# Substitutions in a minibinder against an oyster leishmanolysin-like peptidase

The binder covered a surface of the *Crassostrea gigas* leishmanolysin-like peptidase built mainly from strands, where exposed backbone and hydrophobic side chains lay among charged residues. All structures and binding effects described here came from model predictions, and experiments might show something different.

Target sequence: MIRLCQNKLLHGYKFPVYTTEVCPRNQEEWDERSLALNCTESNAFICLPNENLTELLEFCYTESRIRIQEGICLFLYKRYSLVDSYDCRGFTYGCPTASHFSDEIFKYPSCVSLGNRCFLSEPFCNR

Starting sequence of the 64-residue binder: QFSPEERRRIAEEVRERLGREQGHLPSRYFVFEGIRYIFQSLEQLLKIGEDEEIYDFLYRKYVQ

The predicted pose of the binder on its target:
């Protein structure tokens, strides 16, 4: 039951990182979460998977906007507390076809839709 | 004023120099004017470098 689960603060990152069941799906939800976490322009809100693709994470990153190229999705690497990228050109659908910014991730739901340790849009993904 | 071939060679140099410190990562990145640019392929870097200010920054920082 989603409303019975609180967003959990994880340990081992260089800044506060919380698990979430779902990333924001539109601008309004994105802004609500950013405000809830008290993110700023220089520590901008972002929501994306962990490196193992087992959880979605929300946090105020240590930077403002990230410029994301076509053909990639983002994830947070725990070891370095660093946002890094996943080649999504194998997705059956939803891989970004244009460059965009990290505060536009809600426009690309396939980059935040996970199955069993995989992106749902991958043909091999076990749902 | 660089030819497409010269721009590709410069992009290869930039990617190689980033890889010296970032080779353990799947992607490469740099920060320009407070924005982090994440890319994986040379073609993506070439597209980023179509902005002359970014291109000049990369050339000066990593090639010269």

Initially, R36 and I38 in the binder's second strand paired with the target backbone at R65 and R67. The binder loop from H24 to S27 lay against target Y77, Y80, L82, D84 and S85, while the binder's second helix met target Q69 and E70.

## 1. R15L and Y55I

Together, R15L and Y55I were predicted to stabilize the complex, and both were carried forward. These positions, in the binder's first and third helices, had no persistent contact with the target before or after, although binder I35 gained one with target R67. The hydrophobic replacements may have improved the binder's own packing, but their contributions were not separated.

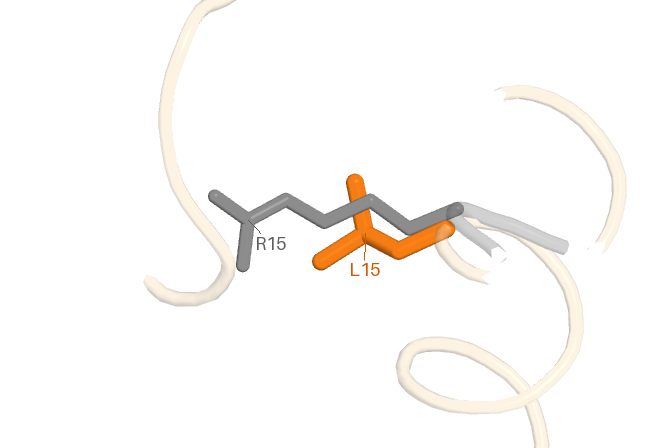
R15L is shown with the old side chain in gray and the new in orange; target residues, blue in close-ups, are too distant to appear. Only one of the repeated predictions is pictured each time, with dashes for its possible hydrogen bonds; only those that persist from model to model count as bonds in the text.

## 2. Y37Q

With Y37Q, predicted affinity was much lower than for the best design so far. Binder Y37, in the second strand, had rested against target R67, and the variant could not be placed reliably on the target. An aromatic ring offers arginine a broad, flat face that glutamine probably could not replace.

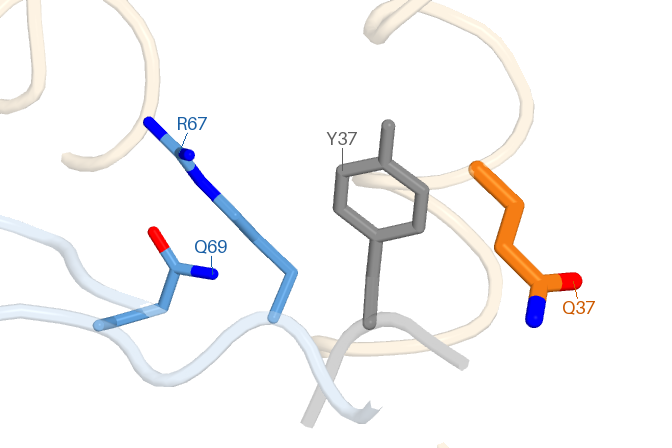
Y37Q is overlaid on the earlier pose beside target R67 and Q69.

## 3. L25F, F39R and Q40N

Combining L25F, F39R and Q40N was predicted to destabilize the complex greatly. Binder L25 had contacted target Y80 and L82, binder F39 had grazed target Q69, and binder Q40 had hydrogen-bonded to target S85 while touching I72 and D87. No dependable binding mode remained. The shorter asparagine may have fallen short of the serine, though either accompanying substitution could have been responsible.

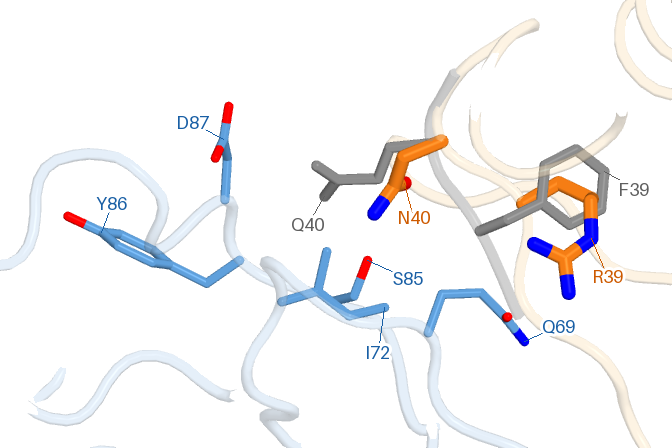
Q40N and F39R are superimposed on the earlier pose near target Q69, I72, S85 and D87.

## 4. V31N

V31N gave a much lower predicted affinity. Binder V31, in the first strand, had no lasting target contact, yet the variant's placement became uncertain, so the contacts offered no explanation. Valine favors strands more than asparagine does, and the fold may have tolerated the exchange poorly in this sequence.

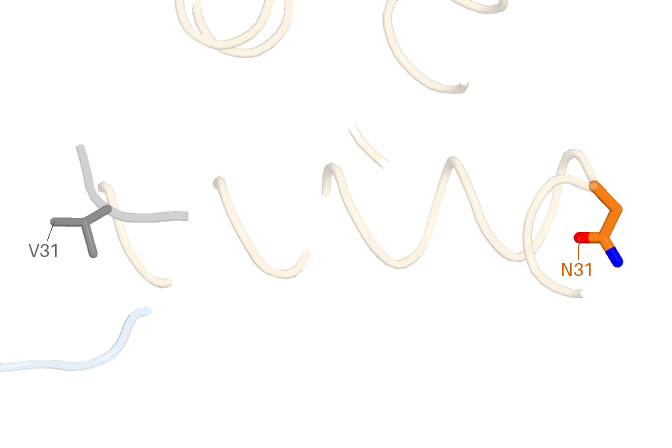
V31N is overlaid on the earlier pose, with no target residue near enough to draw.

## 5. S27F and I38V

Predicted affinity fell steeply with S27F and I38V. Binder S27 had hydrogen-bonded to target D84 and S85, and binder I38 had nestled against target I66, L74, D84 and S85. The variant had no well-defined position on the target. Phenylalanine replaces a small hydrogen-bonding group with bulk, and valine fills less space than isoleucine; either could have mattered.

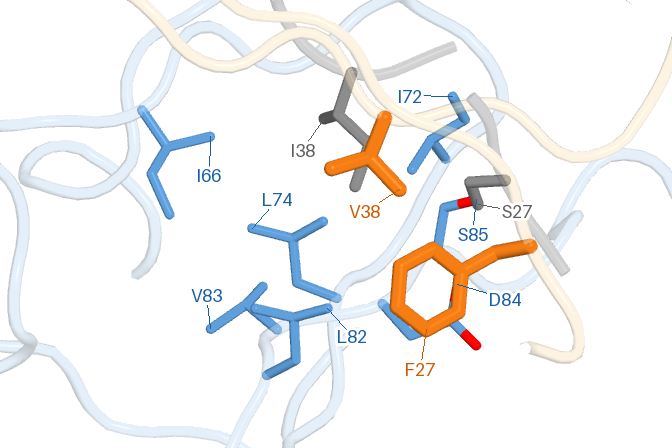
I38V and S27F are shown with target residues including I66, L74, D84 and S85.

## 6. L25I, R36V and Y37K

The variant carrying L25I, R36V and Y37K had a far lower predicted affinity, and its contacts could not be assigned. Valine could not reproduce the salt bridge from binder R36 to target E63, and lysine at binder position 37 would bring positive charge toward target R67. Isoleucine might also have fitted target Y80 and L82 differently. The individual costs remained unresolved.

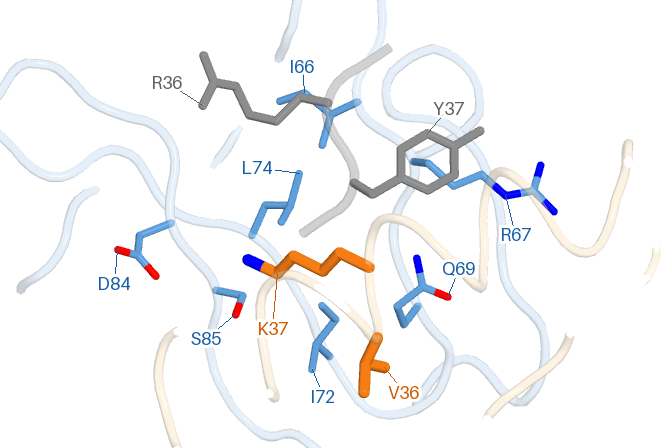
R36V and Y37K are laid over the earlier pose, with target residues including I66, R67 and Q69.

## 7. Y37K, Q40K and I48V

Y37K, Q40K and I48V were jointly predicted to destabilize the complex severely, leaving its arrangement uncertain. The original binder residues had engaged target R67, S85 and Q69, respectively. Losing the tyrosine ring may have been enough, given Y37Q, although disrupting the glutamine's hydrogen bonds could have added to the cost.

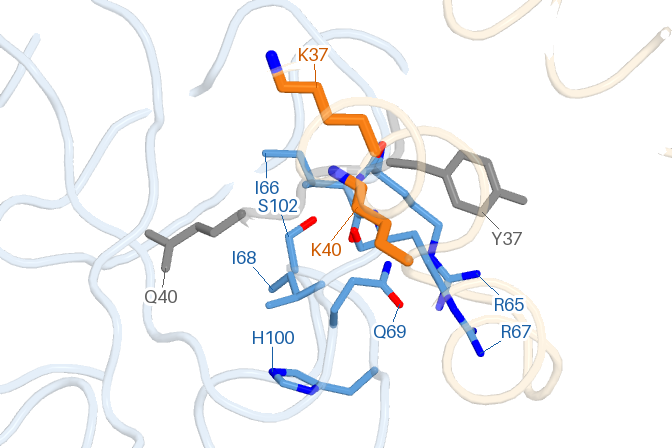
Q40K and Y37K are overlaid on the earlier pose, with target residues including R65, R67 and Q69.

## 8. H24V

Predicted affinity was lower with H24V. In the binder loop, H24 had leaned against target Y80, whereas valine made no sustained contact. Neighboring binder L25 also lost target L82 and gained D84. The short, branched side chain probably could not reach the tyrosine as the histidine ring had.

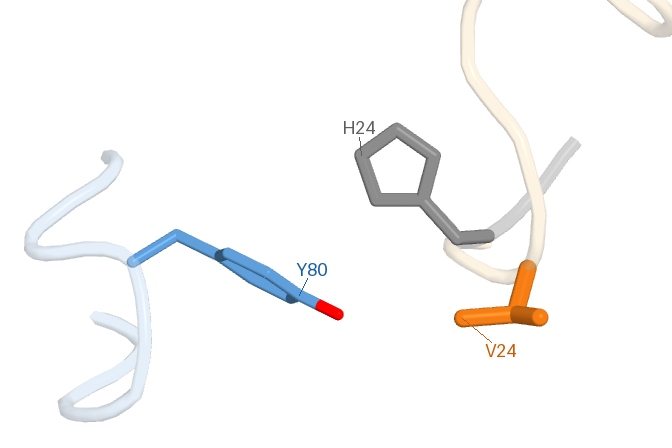
H24V is shown with target Y80.

## 9. H24F and K47E

Pairing H24F with K47E was predicted to destabilize the complex strongly. Binder F24 preserved the contact with target Y80. In the binder's second helix, however, K47 had formed a salt bridge with target E70, and glutamate put a negative charge beside that acid. Repulsion was the likelier cause, though neither substitution was tested alone.

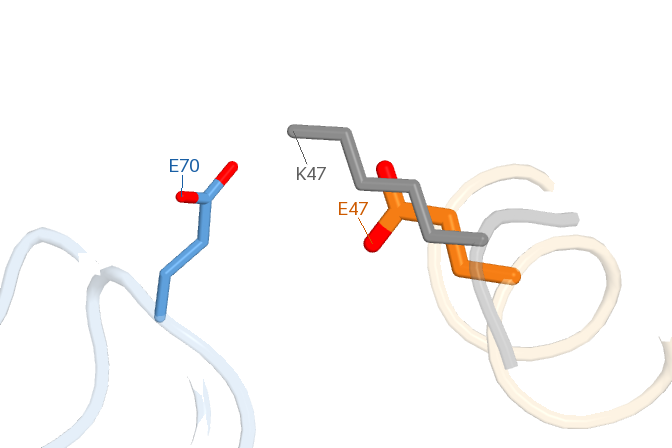
K47E is shown with target E70.

## 10. P26K

P26K raised predicted affinity and joined the best design so far. Binder P26 had rested on target D84; lysine instead contacted target F75 and hydrogen-bonded to D84 through its backbone. Unlike proline, lysine has a backbone NH and a long, flexible side chain. These features may have outweighed nearby losses, including the contact of binder L25 with target Y80.

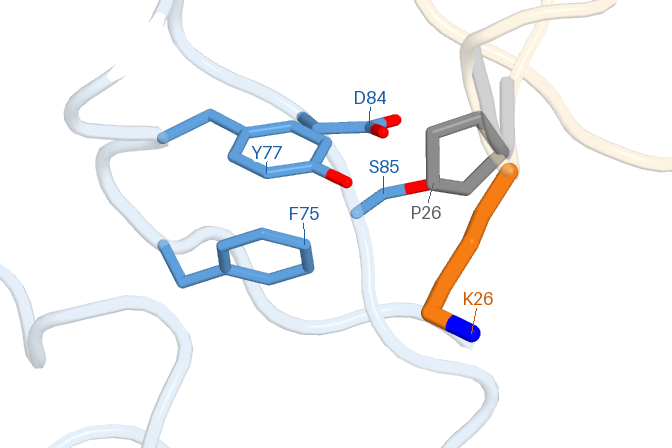
P26K is shown with target F75, Y77, D84 and S85.

## 11. E13R

E13R left predicted affinity essentially unchanged and was not retained. Neither residue at this position in the binder's first helix engaged the target, which probably explained why reversing the charge mattered little.

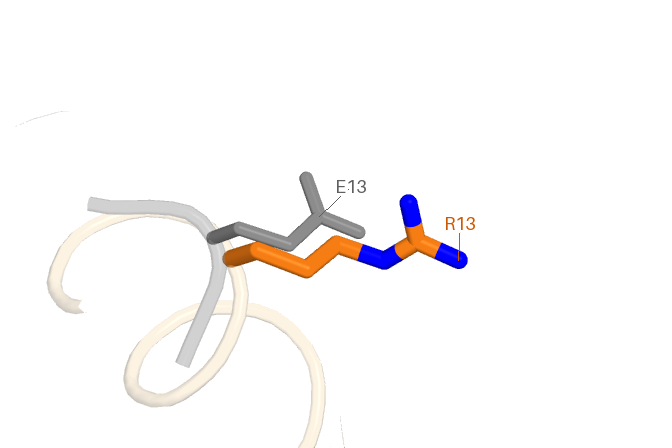
E13R is shown, with no target residue close enough to draw.

## 12. Y37A

Y37A was predicted to destabilize the complex greatly, and no reliable bound arrangement emerged. Alanine removed the binder ring that had lain against target R67. Together with Y37Q, this suggested that neither a small nor a flexible polar side chain could stand in for tyrosine.

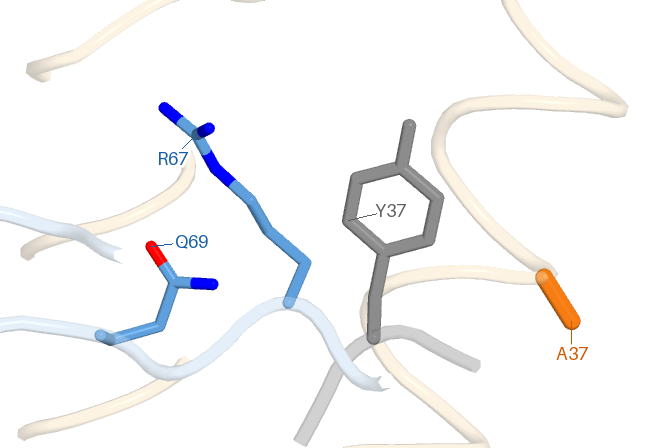
Y37A is superimposed on the earlier pose beside target R67 and Q69.

## 13. E13R, K26P and V31N

With E13R, K26P and V31N, predicted affinity was lower than for the best design so far. Restoring binder P26 traded the target F75 contact and the backbone hydrogen bond to target D84 for simple packing against that aspartate. Binder R13 and N31 made no persistent target contacts. The reversion, the asparagine or both may have caused the decline.

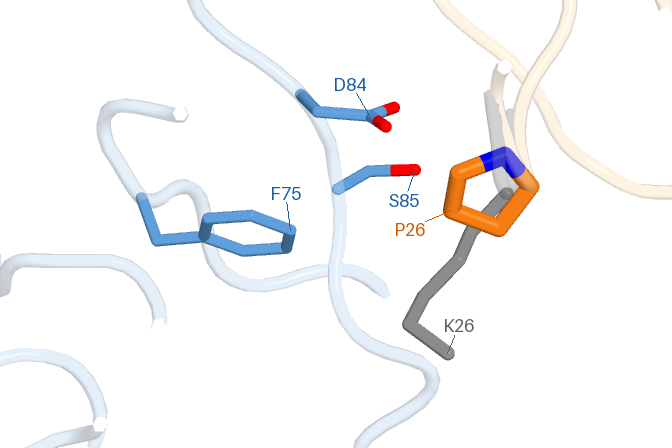
K26P is shown with target F75, D84 and S85.

## 14. K26P, V31N and G49A

With K26P, V31N and G49A, predicted affinity was higher, and all three were carried forward. Binder P26 again rested on target D84, but binder N31 now hydrogen-bonded to target E63. Binder L25 regained target Y80, and binder S27 recovered its hydrogen bond to the target S85 backbone.

Only G49A distinguished this sequence from variant 4, so alanine made the difference in that background despite having no lasting target contact. It favors helices more than glycine does, and may have steadied the binder's second helix and the surrounding fold enough to make asparagine useful.

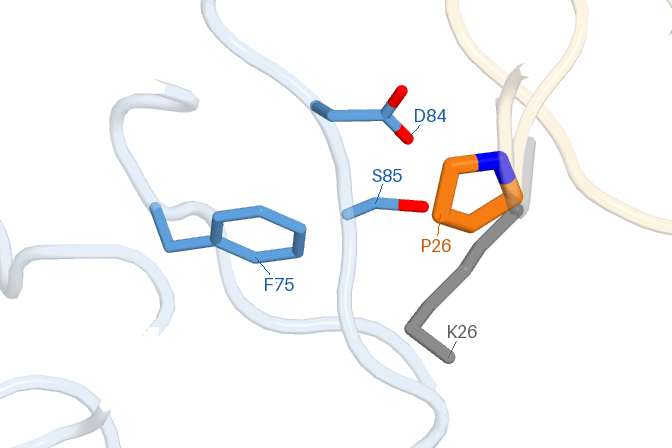
K26P appears beside target F75, D84 and S85.

## 15. Y29Q, R36K and I48V

Y29Q, R36K and I48V together were predicted to destabilize the complex. Binder Q29 still touched target L82 and added a hydrogen bond to the target V83 backbone. Binder K36 kept the strand pairing and the salt bridge with target E63, and binder V48 still met target Q69. The contacts therefore did not explain the decline.

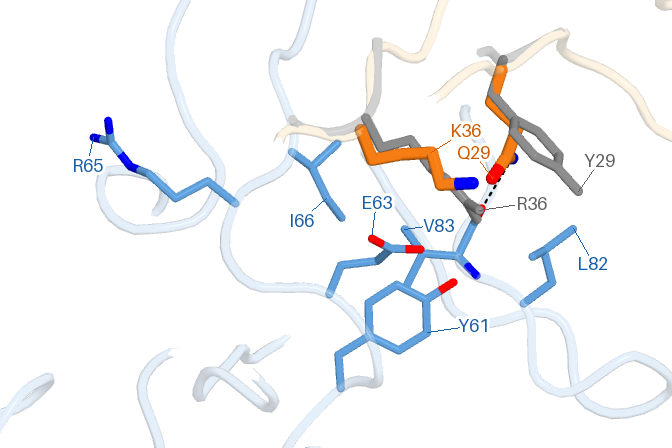
R36K and Y29Q are shown with target residues including E63, I66, L82 and V83.

## 16. Y29F and I38F

Predicted affinity was far lower with Y29F and I38F, and the binder shifted on the target. Binder F29 lost the contact with target L82. Binder F38 lost target I66 and the backbone pairing with target R67, engaging target I68 and Q69 instead. The hydrogen bond from binder N31 to target E63 also disappeared. The larger ring at position 38 plausibly displaced the strand, although its effect was not isolated.

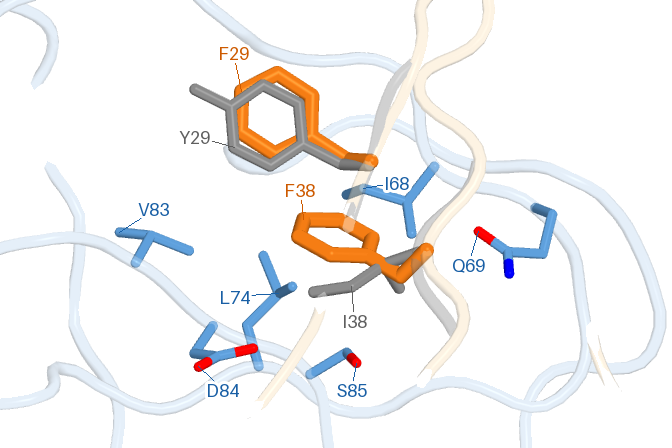
I38F and Y29F are shown with the old binder laid over the new pose, near target I68, Q69, L74 and S85.

## The final design and what the predictions favored

Variant 14 was the best overall, with a much higher predicted affinity than the starting design and a confidently modelled interface. It differed from the start by R15L, V31N, G49A and Y55I.

Final sequence: QFSPEERRRIAEEVLERLGREQGHLPSRYFNFEGIRYIFQSLEQLLKIAEDEEIIDFLYRKYVQ

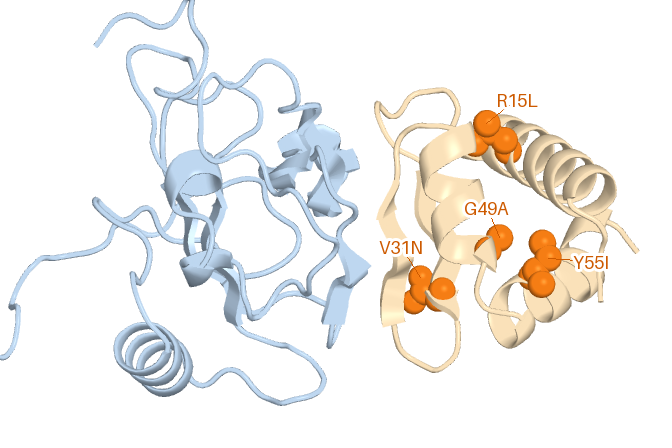
The final complex is shown with the target in pale blue, the binder in pale orange and side chains that differ from the start as orange spheres.

The predictions favored a binder strand paired with target R65 and R67, flanked by a closely fitting loop and helix. Single substitutions supported tyrosine at binder position 37 against target R67, and histidine over valine at position 24 against target Y80. Combined substitutions suggested, less directly, keeping binder L25 and I38 for hydrophobic fit, S27 and Q40 for hydrogen bonds around target S85, and R36 and K47 for positive charge opposite target E63 and E70.

Away from the interface, binder L15 with I55 was favored. Binder N31 reached target E63 only when accompanied by A49, and lysine at position 26 helped in an earlier background but was never combined with that pair. The predictions argued against removing the ring at binder position 37 and, more tentatively, against bulky residues at 27 or 38 and negative charge facing target E70.